Designing a minibinder for a Maricaulis STAS/SEC14 domain-containing protein

How can a small protein grip a site that is part strand and part helix? A strand's edge offers backbone hydrogen bonds, while the neighbouring side chains mix hydrocarbon with polar and charged groups. A binder must cover the former without burying the latter unpartnered. Our target is a STAS/SEC14 domain-containing protein from Maricaulis, and every substitution is made in a 68-residue minibinder.

Target sequence: MEGVDMRIHGSVLEIRTEGERTHANGSSAANTFESFLLAMDPPGVLFDIRGAHYVFSDLEWQERARSLARMCQGRLMTVVDREDQSEQTRAVLDIHTERGGRGRAFRSRAKALEWMRDMLAQA

Starting binder: SLREELLKILDKMSEEEIEELRKRVSKWAKPYIGEDGKTYYTFSFPNEPPTDEEFFDLAAFALYASLQ

Backbone model:
């Protein structure tokens, strides 16, 4: 599955997306992500979307954001984004927070991982 | 659950069996050395998606790596 990499940082599952992401190839990536979530059951998930260009309608993005929030319910979430992606990030994090989850946006992958390590250690 | 099944399988595996699992998934699970000097893995599928059997091995190895 091109344009998606997964890494494991202790208790954090990192998903990095790159390139043009369409609703079709994004659905395949989401299915793979969900399968790894079932296997690993990580307490934290990091989405690094800085390299991605999502070719989604607003409705398609809202549907994807709801799906991602559902899969990450009960987990700490971060999104590492570019400034021009802040609306996409907010769509996901707002739903996650509405469902009682904790999450935050960062411009830096390293700072996101540090924050997640600190947050997960407080538990 | 899948996690519980995989943990039971991993718990019964020797170091040699873990190494064979790593080799079976090596085209998707690539090692790198972190800043702490430890080995970590990047999981990617650049060509074809794995079969269900290959994915089961991948998931088992990913879970193993996460516990290290």
């Amino acid at each position: 599955m091109e344009g998606v990499d997964m890494r494991i940082h202790g208790s954090v599952l990192e998903i990095r997306t790159e390139g043009e992401r369409t609703h079709a190839n994004g659905s395949s990536a989401a299915n793979t992500f969900e399968s790894f979530l079932l296997a690993m059951d990580p307490p934290g998930v990091l989405f690094d979307i800085r390299g991605a260009h999502y070719v989604f309608s607003d409705l398609e993005w809202q549907e994807r954001a709801r799906s991602l929030a559902r899969m990450c319910q009960g987990r700490l979430m971060t999104v590492v984004d570019r400034e021009d992606q802040s609306e996409q990030t907010r769509a996901v994090l707002d739903i996650h927070t509405e469902r009682g989850g904790r999450g935050r946006a960062f411009r830096s992958r390293a700072k996101a991982l540090e924050w997640m390590r600190d947050m997960l250690a407080q538990a | 659950s899948l996690r519980e099944e995989l943990l039971k399988i991993l718990d019964k595996m020797s170091e040699e069996e873990i190494e064979e699992l790593r080799k079976r998934v090596s085209k998707w699970a690539k090692p790198y050395i972190g800043e702490d000097g430890k080995t970590y893995y990047t999981f990617s599928f650049p060509n074809e998606p794995p079969t269900d059997e290959e994915f089961f091995d991948l998931a088992a190895f990913a879970l193993y790596a996460s516990l290290q």

Initially, the binder's second strand pairs with the target's backbone at Met1 and Met6, while its first and third helices lean on the target helix bearing Phe36 and Ala39. All structures and outcomes here are computed by a model, so they are plausible but untested.

1. Problem: What follows from changing leucine 2 to tyrosine in the first helix? Solution: The substitution is predicted to be tolerated, without gain. Leucine touches target Ala39 and the larger ring also reaches Leu38, but the starting design stays in place.

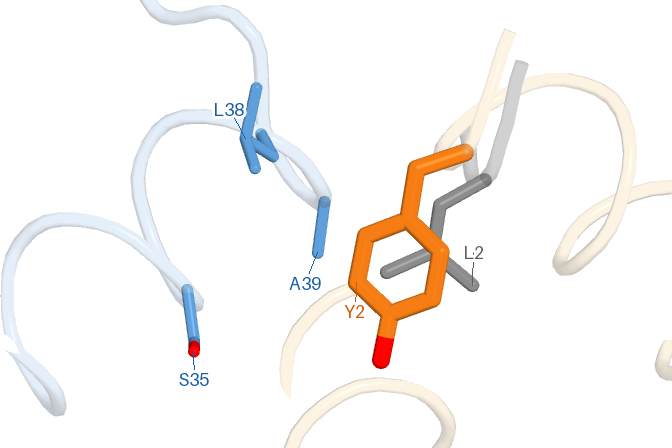
Leucine 2 to tyrosine near target Ser35, Leu38 and Ala39, with the old side chain gray, the new one orange and target residues blue. Only one of the repeated predictions is pictured each time, with dashes for its possible hydrogen bonds; some don't hold up in repeat predictions, and the text doesn't count them.

2. Problem: How does the binder fare with phenylalanine 43 to leucine in the second strand and leucine 58 to threonine in the third helix? Solution: Predicted affinity increases, making this the best design so far. Leu43 keeps the backbone bond to target Met6 and the contacts with Met6 and Ile8, and adds Phe36. Thr58 rests against Phe36, which leucine only grazed, and binder Tyr41 gains a backbone bond to target Ile8. Smaller side chains may let the surfaces settle together, though neither substitution can claim the gain alone.

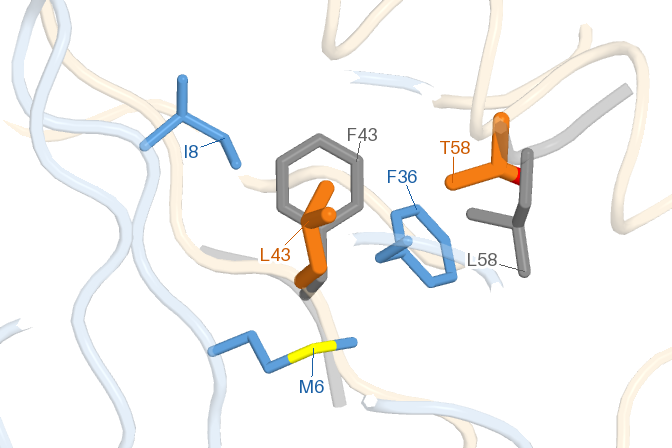
Phenylalanine 43 to leucine and leucine 58 to threonine, with target Met6, Ile8 and Phe36.

3. Problem: What about leucine 43 to glutamine? Solution: This is predicted to be severely damaging, and the model finds no convincing arrangement of the complex. Leucine lies among target Met6, Ile8 and Phe36, where a polar amide would probably shed water without finding hydrogen-bond partners.

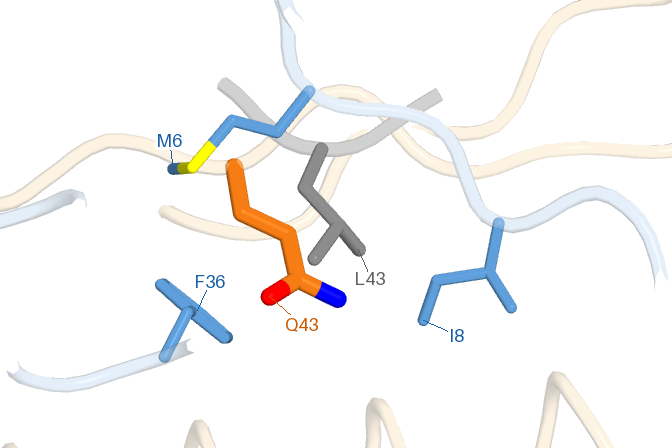
Leucine 43 to glutamine, with target Met6, Ile8 and Phe36.

4. Problem: What does proline 46 to glycine do at the end of the second strand? Solution: The modelled interaction gets stronger, and the glycine is carried forward. Both residues make a backbone bond with target Met1, and binder Phe45 loses its own, so the contacts do not explain the gain. Removing proline's ring may relax the strand.

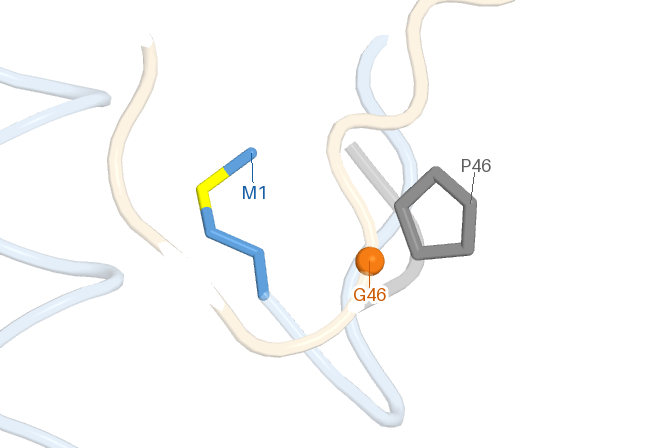
Proline 46 to glycine, with target Met1.

5. Problem: What comes of pairing tyrosine 32 to arginine with leucine 43 to proline? Solution: The mutant is far inferior by the score and cannot be placed reliably. Tyr32, in the first strand, lies against target Arg7 and hydrogen-bonds to Arg109, so another arginine could be repelled. Proline lacks the backbone NH used in strand pairing, endangering the bond to target Met6. Either could be responsible.

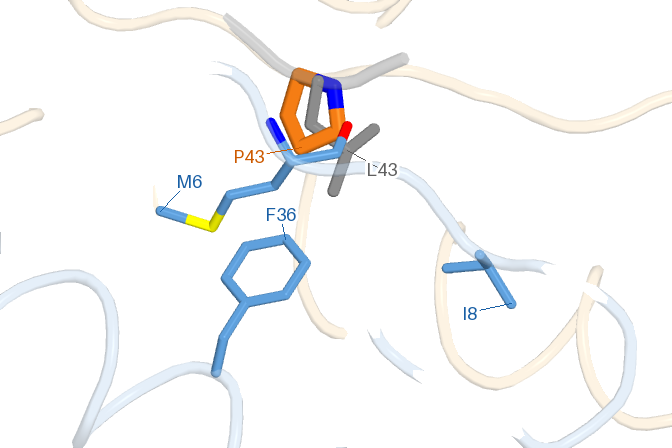
Leucine 43 to proline, with target Met6, Ile8 and Phe36.

6. Problem: How do leucine 2 to phenylalanine, tyrosine 32 to lysine and asparagine 47 to aspartate act together? Solution: Predicted affinity decreases sharply, and no trustworthy complex emerges. Phe2 resembles the tyrosine tolerated earlier, so suspicion falls on the charges: Lys32 would approach target Arg7 and Arg109, and Asp47 would replace a loop residue touching target Glu2.

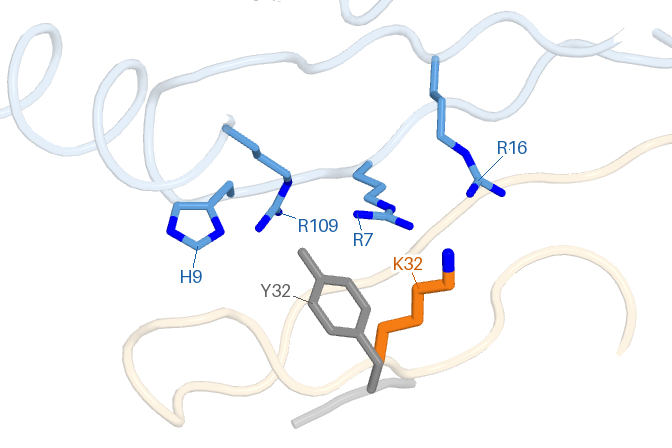
Tyrosine 32 to lysine, laid onto the earlier design's pose, with target Arg7, His9, Arg16 and Arg109.

7. Problem: What is the effect of leucine 43 to tyrosine, phenylalanine 45 to tyrosine and leucine 63 to lysine? Solution: The combination is predicted to impair binding greatly. Tyr43 loses target Ile8. Tyr45 gives up target Phe36 and hydrogen-bonds to the backbone of Val4, Ala29 and Phe33, while Lys63, in the third helix, bonds to that of Met40. The new bonds may not repay the cost of putting polar groups against a hydrophobic surface.

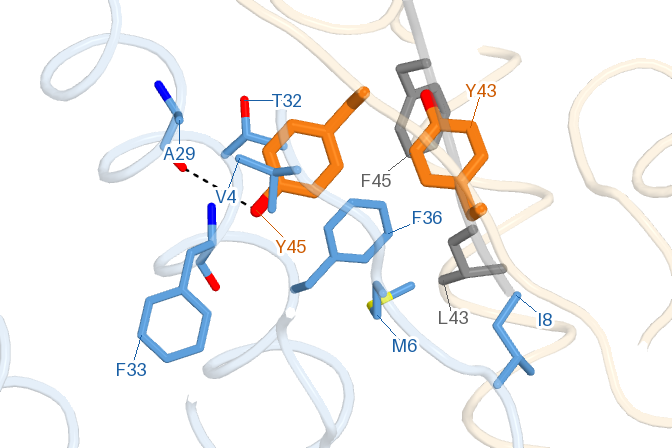
Phenylalanine 45 to tyrosine and leucine 43 to tyrosine, with target residues including Val4, Met6, Ala29, Thr32 and Phe36.

8. Problem: What happens with leucine 43 to phenylalanine plus asparagine 47 to aspartate? Solution: The modelled interaction gets weaker. Phe43 keeps leucine's partners, but binder Tyr41 loses its backbone bond to target Ile8, and Asp47 sits near the like charge of target Glu2. Bulk, repulsion or both could be at work.

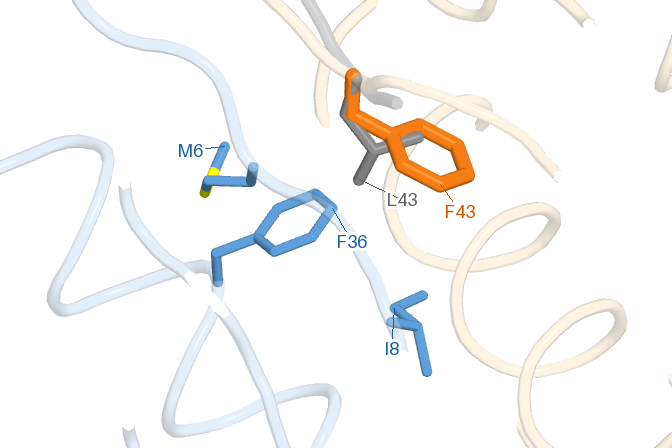
Leucine 43 to phenylalanine, with target Met6, Ile8 and Phe36.

9. Problem: Does arginine 3 to isoleucine matter in the first helix? Solution: It is predicted to be very damaging, leaving the binder's position uncertain. Arginine hydrogen-bonds to the backbone of target Met40. A hydrocarbon side chain cannot do so, which suggests that this bond anchors the helix.

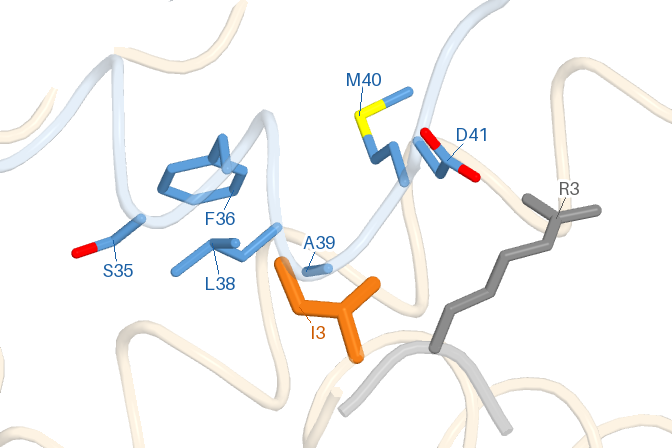
Arginine 3 to isoleucine, laid onto the earlier design's pose, with target residues including Ala39, Met40 and Asp41.

10. Problem: What does leucine 43 to phenylalanine do by itself? Solution: The mutant is inferior by the score. The ring keeps target Phe36 and the backbone bond to Met6, but loses side-chain contact with Met6 and Ile8. Binder Tyr41 again loses its bond to target Ile8. Leucine seems the better fit in this setting, and mutant 8's decline need not involve aspartate.

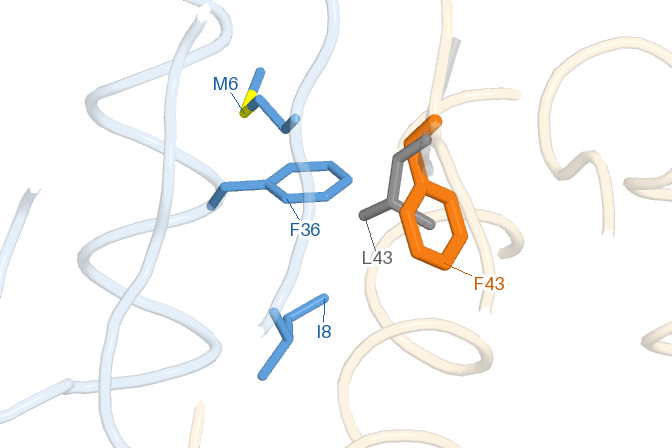
Leucine 43 to phenylalanine as a single substitution, with target Met6, Ile8 and Phe36.

11. Problem: What results from leucine 2 to tyrosine, leucine 43 to phenylalanine and phenylalanine 55 to asparagine? Solution: The trio is predicted to be advantageous, and all three enter the best design so far. Tyr2 adds target Leu38, while Phe43 sheds contacts as before. In the third helix, Asn55 trades the ring's contacts with target Ser35 and Phe36 for a hydrogen bond to Thr32. Since the other two substitutions did not help singly, asparagine is a plausible contributor, but it is never tested alone.

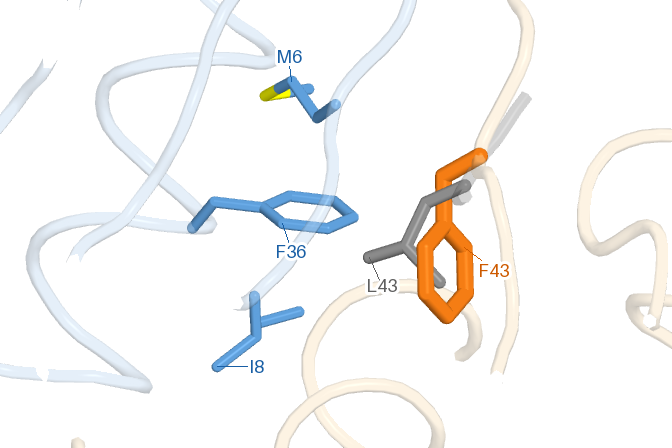
Leucine 43 to phenylalanine in the triple mutant, with target Met6, Ile8 and Phe36.

12. Problem: What changes with glutamate 15 to proline, lysine 30 to histidine and threonine 58 to isoleucine? Solution: Predicted affinity holds about level, and none is kept. Positions 15, in the second helix, and 30, in the first strand, have no lasting target contact before or after. Ile58 touches target Phe36 as threonine does, so the hydroxyl seems dispensable.

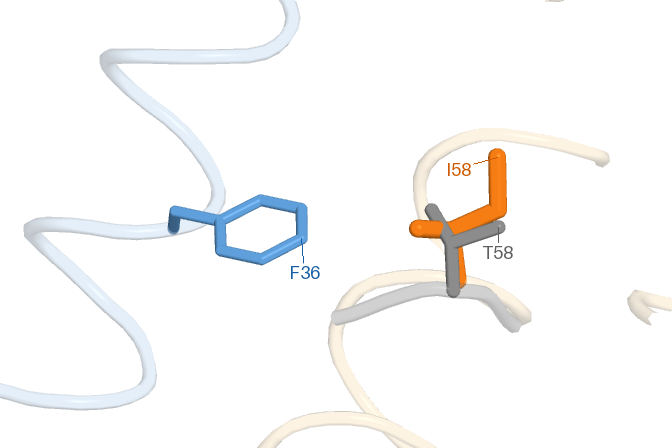
Threonine 58 to isoleucine, with target Phe36.

13. Problem: How does glutamate 17 to aspartate fare in the second helix? Solution: It is predicted to be tolerated, and the best design so far stands. The charge is conserved, and neither side chain steadily touches the target.

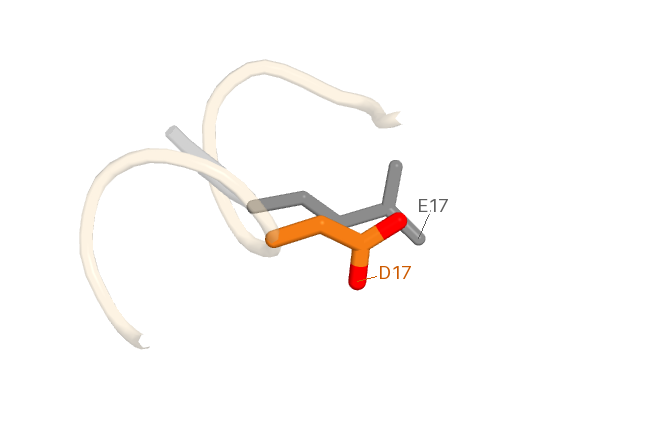
Glutamate 17 to aspartate, with no target residue close enough to be drawn.

14. Problem: What do tyrosine 32 to aspartate, serine 44 to tryptophan and glycine 46 to alanine bring? Solution: The modelled interaction gets much weaker. Asp32 loses target Arg7 despite its opposite charge. Trp44 spreads over target Met1, Asp5 and Arg16 but forfeits serine's hydrogen bond to Asp5, and binder Thr42 loses its bond to target Arg7. Ala46, like glycine, only skims target Glu2 and Gly3. The lost contacts probably outweigh the added surface, though the blame cannot be divided.

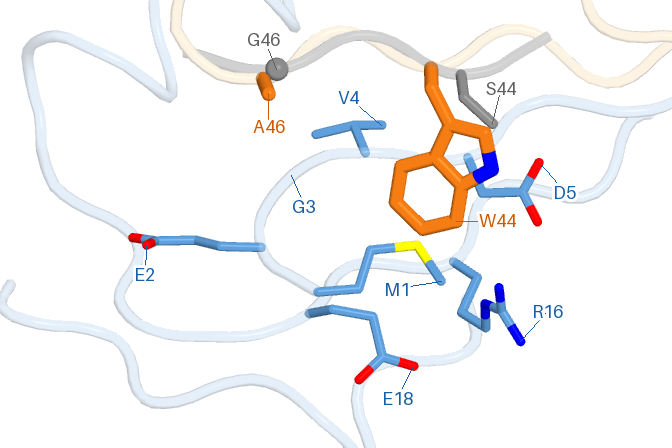
Serine 44 to tryptophan and glycine 46 to alanine, with target residues including Met1, Glu2, Gly3, Asp5 and Arg16.

15. Problem: What about proline 49 to serine, in the loop after the second strand? Solution: This is predicted to improve binding and becomes the best design so far. Proline merely touches target Ser28, whereas serine hydrogen-bonds to it. Binder Glu48 also gains a bond to Ser28, and binder Gly46 pairs with the backbone of target Val4. A freer, more polar loop may sit better on this polar patch.

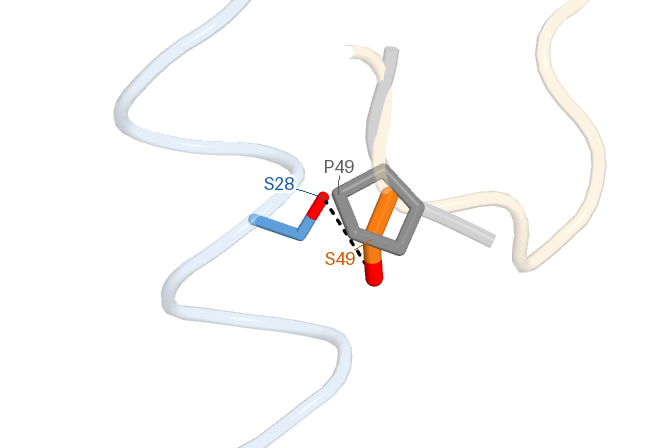
Proline 49 to serine, with target Ser28.

16. Problem: And proline 50 to aspartate, next door? Solution: Predicted affinity decreases steeply. Proline only brushes target Ser28 and Thr32, and aspartate only Thr32, yet the bonds from binder Ser49 to target Ser28 and binder Gly46 to target Val4 disappear. This proline may work by holding the loop in shape.

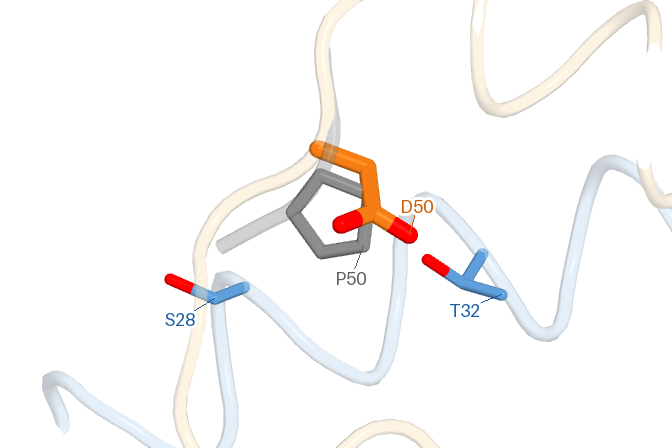
Proline 50 to aspartate, with target Ser28 and Thr32.

17. Problem: How do tyrosine 2 to leucine, arginine 3 to lysine and phenylalanine 45 to methionine compare? Solution: The mutant is inferior by the score. Leu2 loses target Ala39. Lys3 preserves the bond to target Met40's backbone but loses Asp41, and Met45 keeps target Thr32 but not Phe36. Any of these losses could contribute.

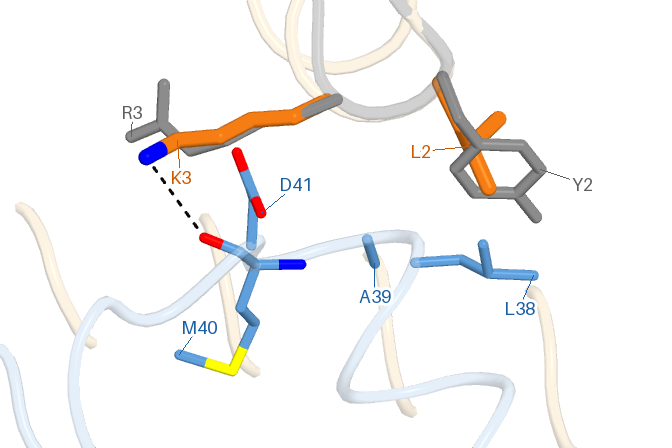
Arginine 3 to lysine and tyrosine 2 to leucine, with target Leu38, Ala39, Met40 and Asp41.

18. Problem: What is the outcome of glycine 46 to arginine? Solution: The modelled interaction is essentially unchanged, so glycine stays. Arginine touches target Met1 and Gly3, bonds to Val4's backbone and forms a salt bridge with Asp5. However, it nears the positive target Arg16, and binder Ser49 loses its bond to target Ser28. Gains and costs seem to cancel.

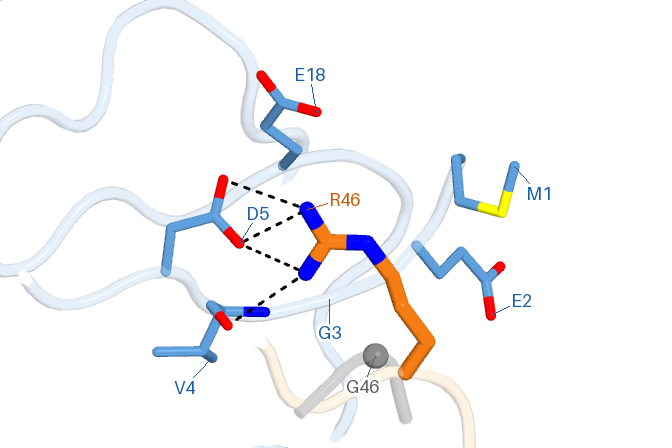
Glycine 46 to arginine, with target residues including Met1, Gly3, Val4 and Asp5.

19. Problem: What follows from phenylalanine 45 to isoleucine? Solution: It is predicted to impair binding. Isoleucine retains the backbone bond to target Val4 and the contact with Thr32, but misses Phe36, as tyrosine and methionine did. Binder Gly46 loses its bond to target Val4, and binder Asn47 its bonds to target Glu2 and Arg21. Phenylalanine's reach and shape appear to matter beyond simple hydrophobicity.

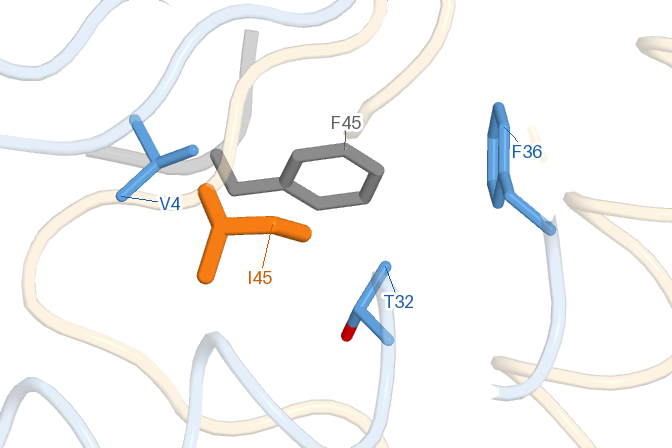
Phenylalanine 45 to isoleucine, with target Val4, Thr32 and Phe36.

The best design overall is mutant 15, which is far superior to the start by the score and has a confidently predicted interface. It carries Tyr2, Gly46, Ser49, Asn55 and Thr58, with position 43 back at phenylalanine.

Final binder: SYREELLKILDKMSEEEIEELRKRVSKWAKPYIGEDGKTYYTFSFGNESPTDEENFDTAAFALYASLQ

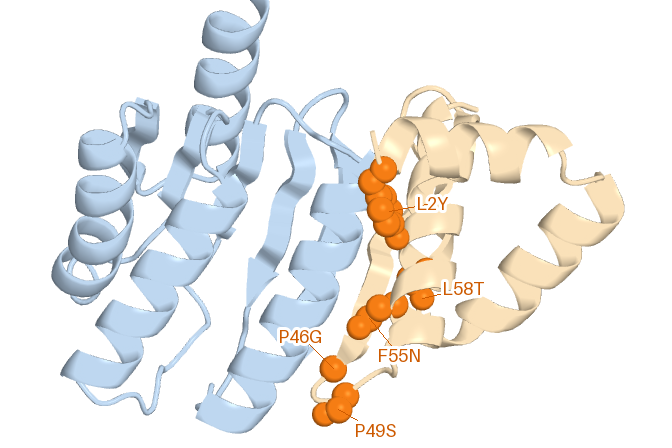
The final complex, with the target pale blue, the binder pale orange and side chains that differ from the start as orange spheres.

What does this target want? The predictions favor a binder strand paired with the backbone of target Val4 and Met6, presenting nonpolar side chains to target Phe36: phenylalanine at 45, and leucine or phenylalanine at 43, depending on the surrounding sequence. Threonine or isoleucine at binder position 58 helps cover the same ring.

Around this core, they favor hydrogen-bonding partners: binder Arg3 for target Met40's backbone, binder Ser49 for target Ser28 and, less certainly, binder Ser44 and Asn55 for target Asp5 and Thr32. Glycine or arginine suits binder position 46, while proline is worth keeping at 50.

The predictions argue against glutamine at binder position 43, isoleucine at 3 or 45, and aspartate at 50. On the weaker evidence of combined substitutions, they also discourage proline at 43, tyrosine at 43 or 45, tryptophan at 44, and a charged replacement for binder Tyr32 beside target Arg7.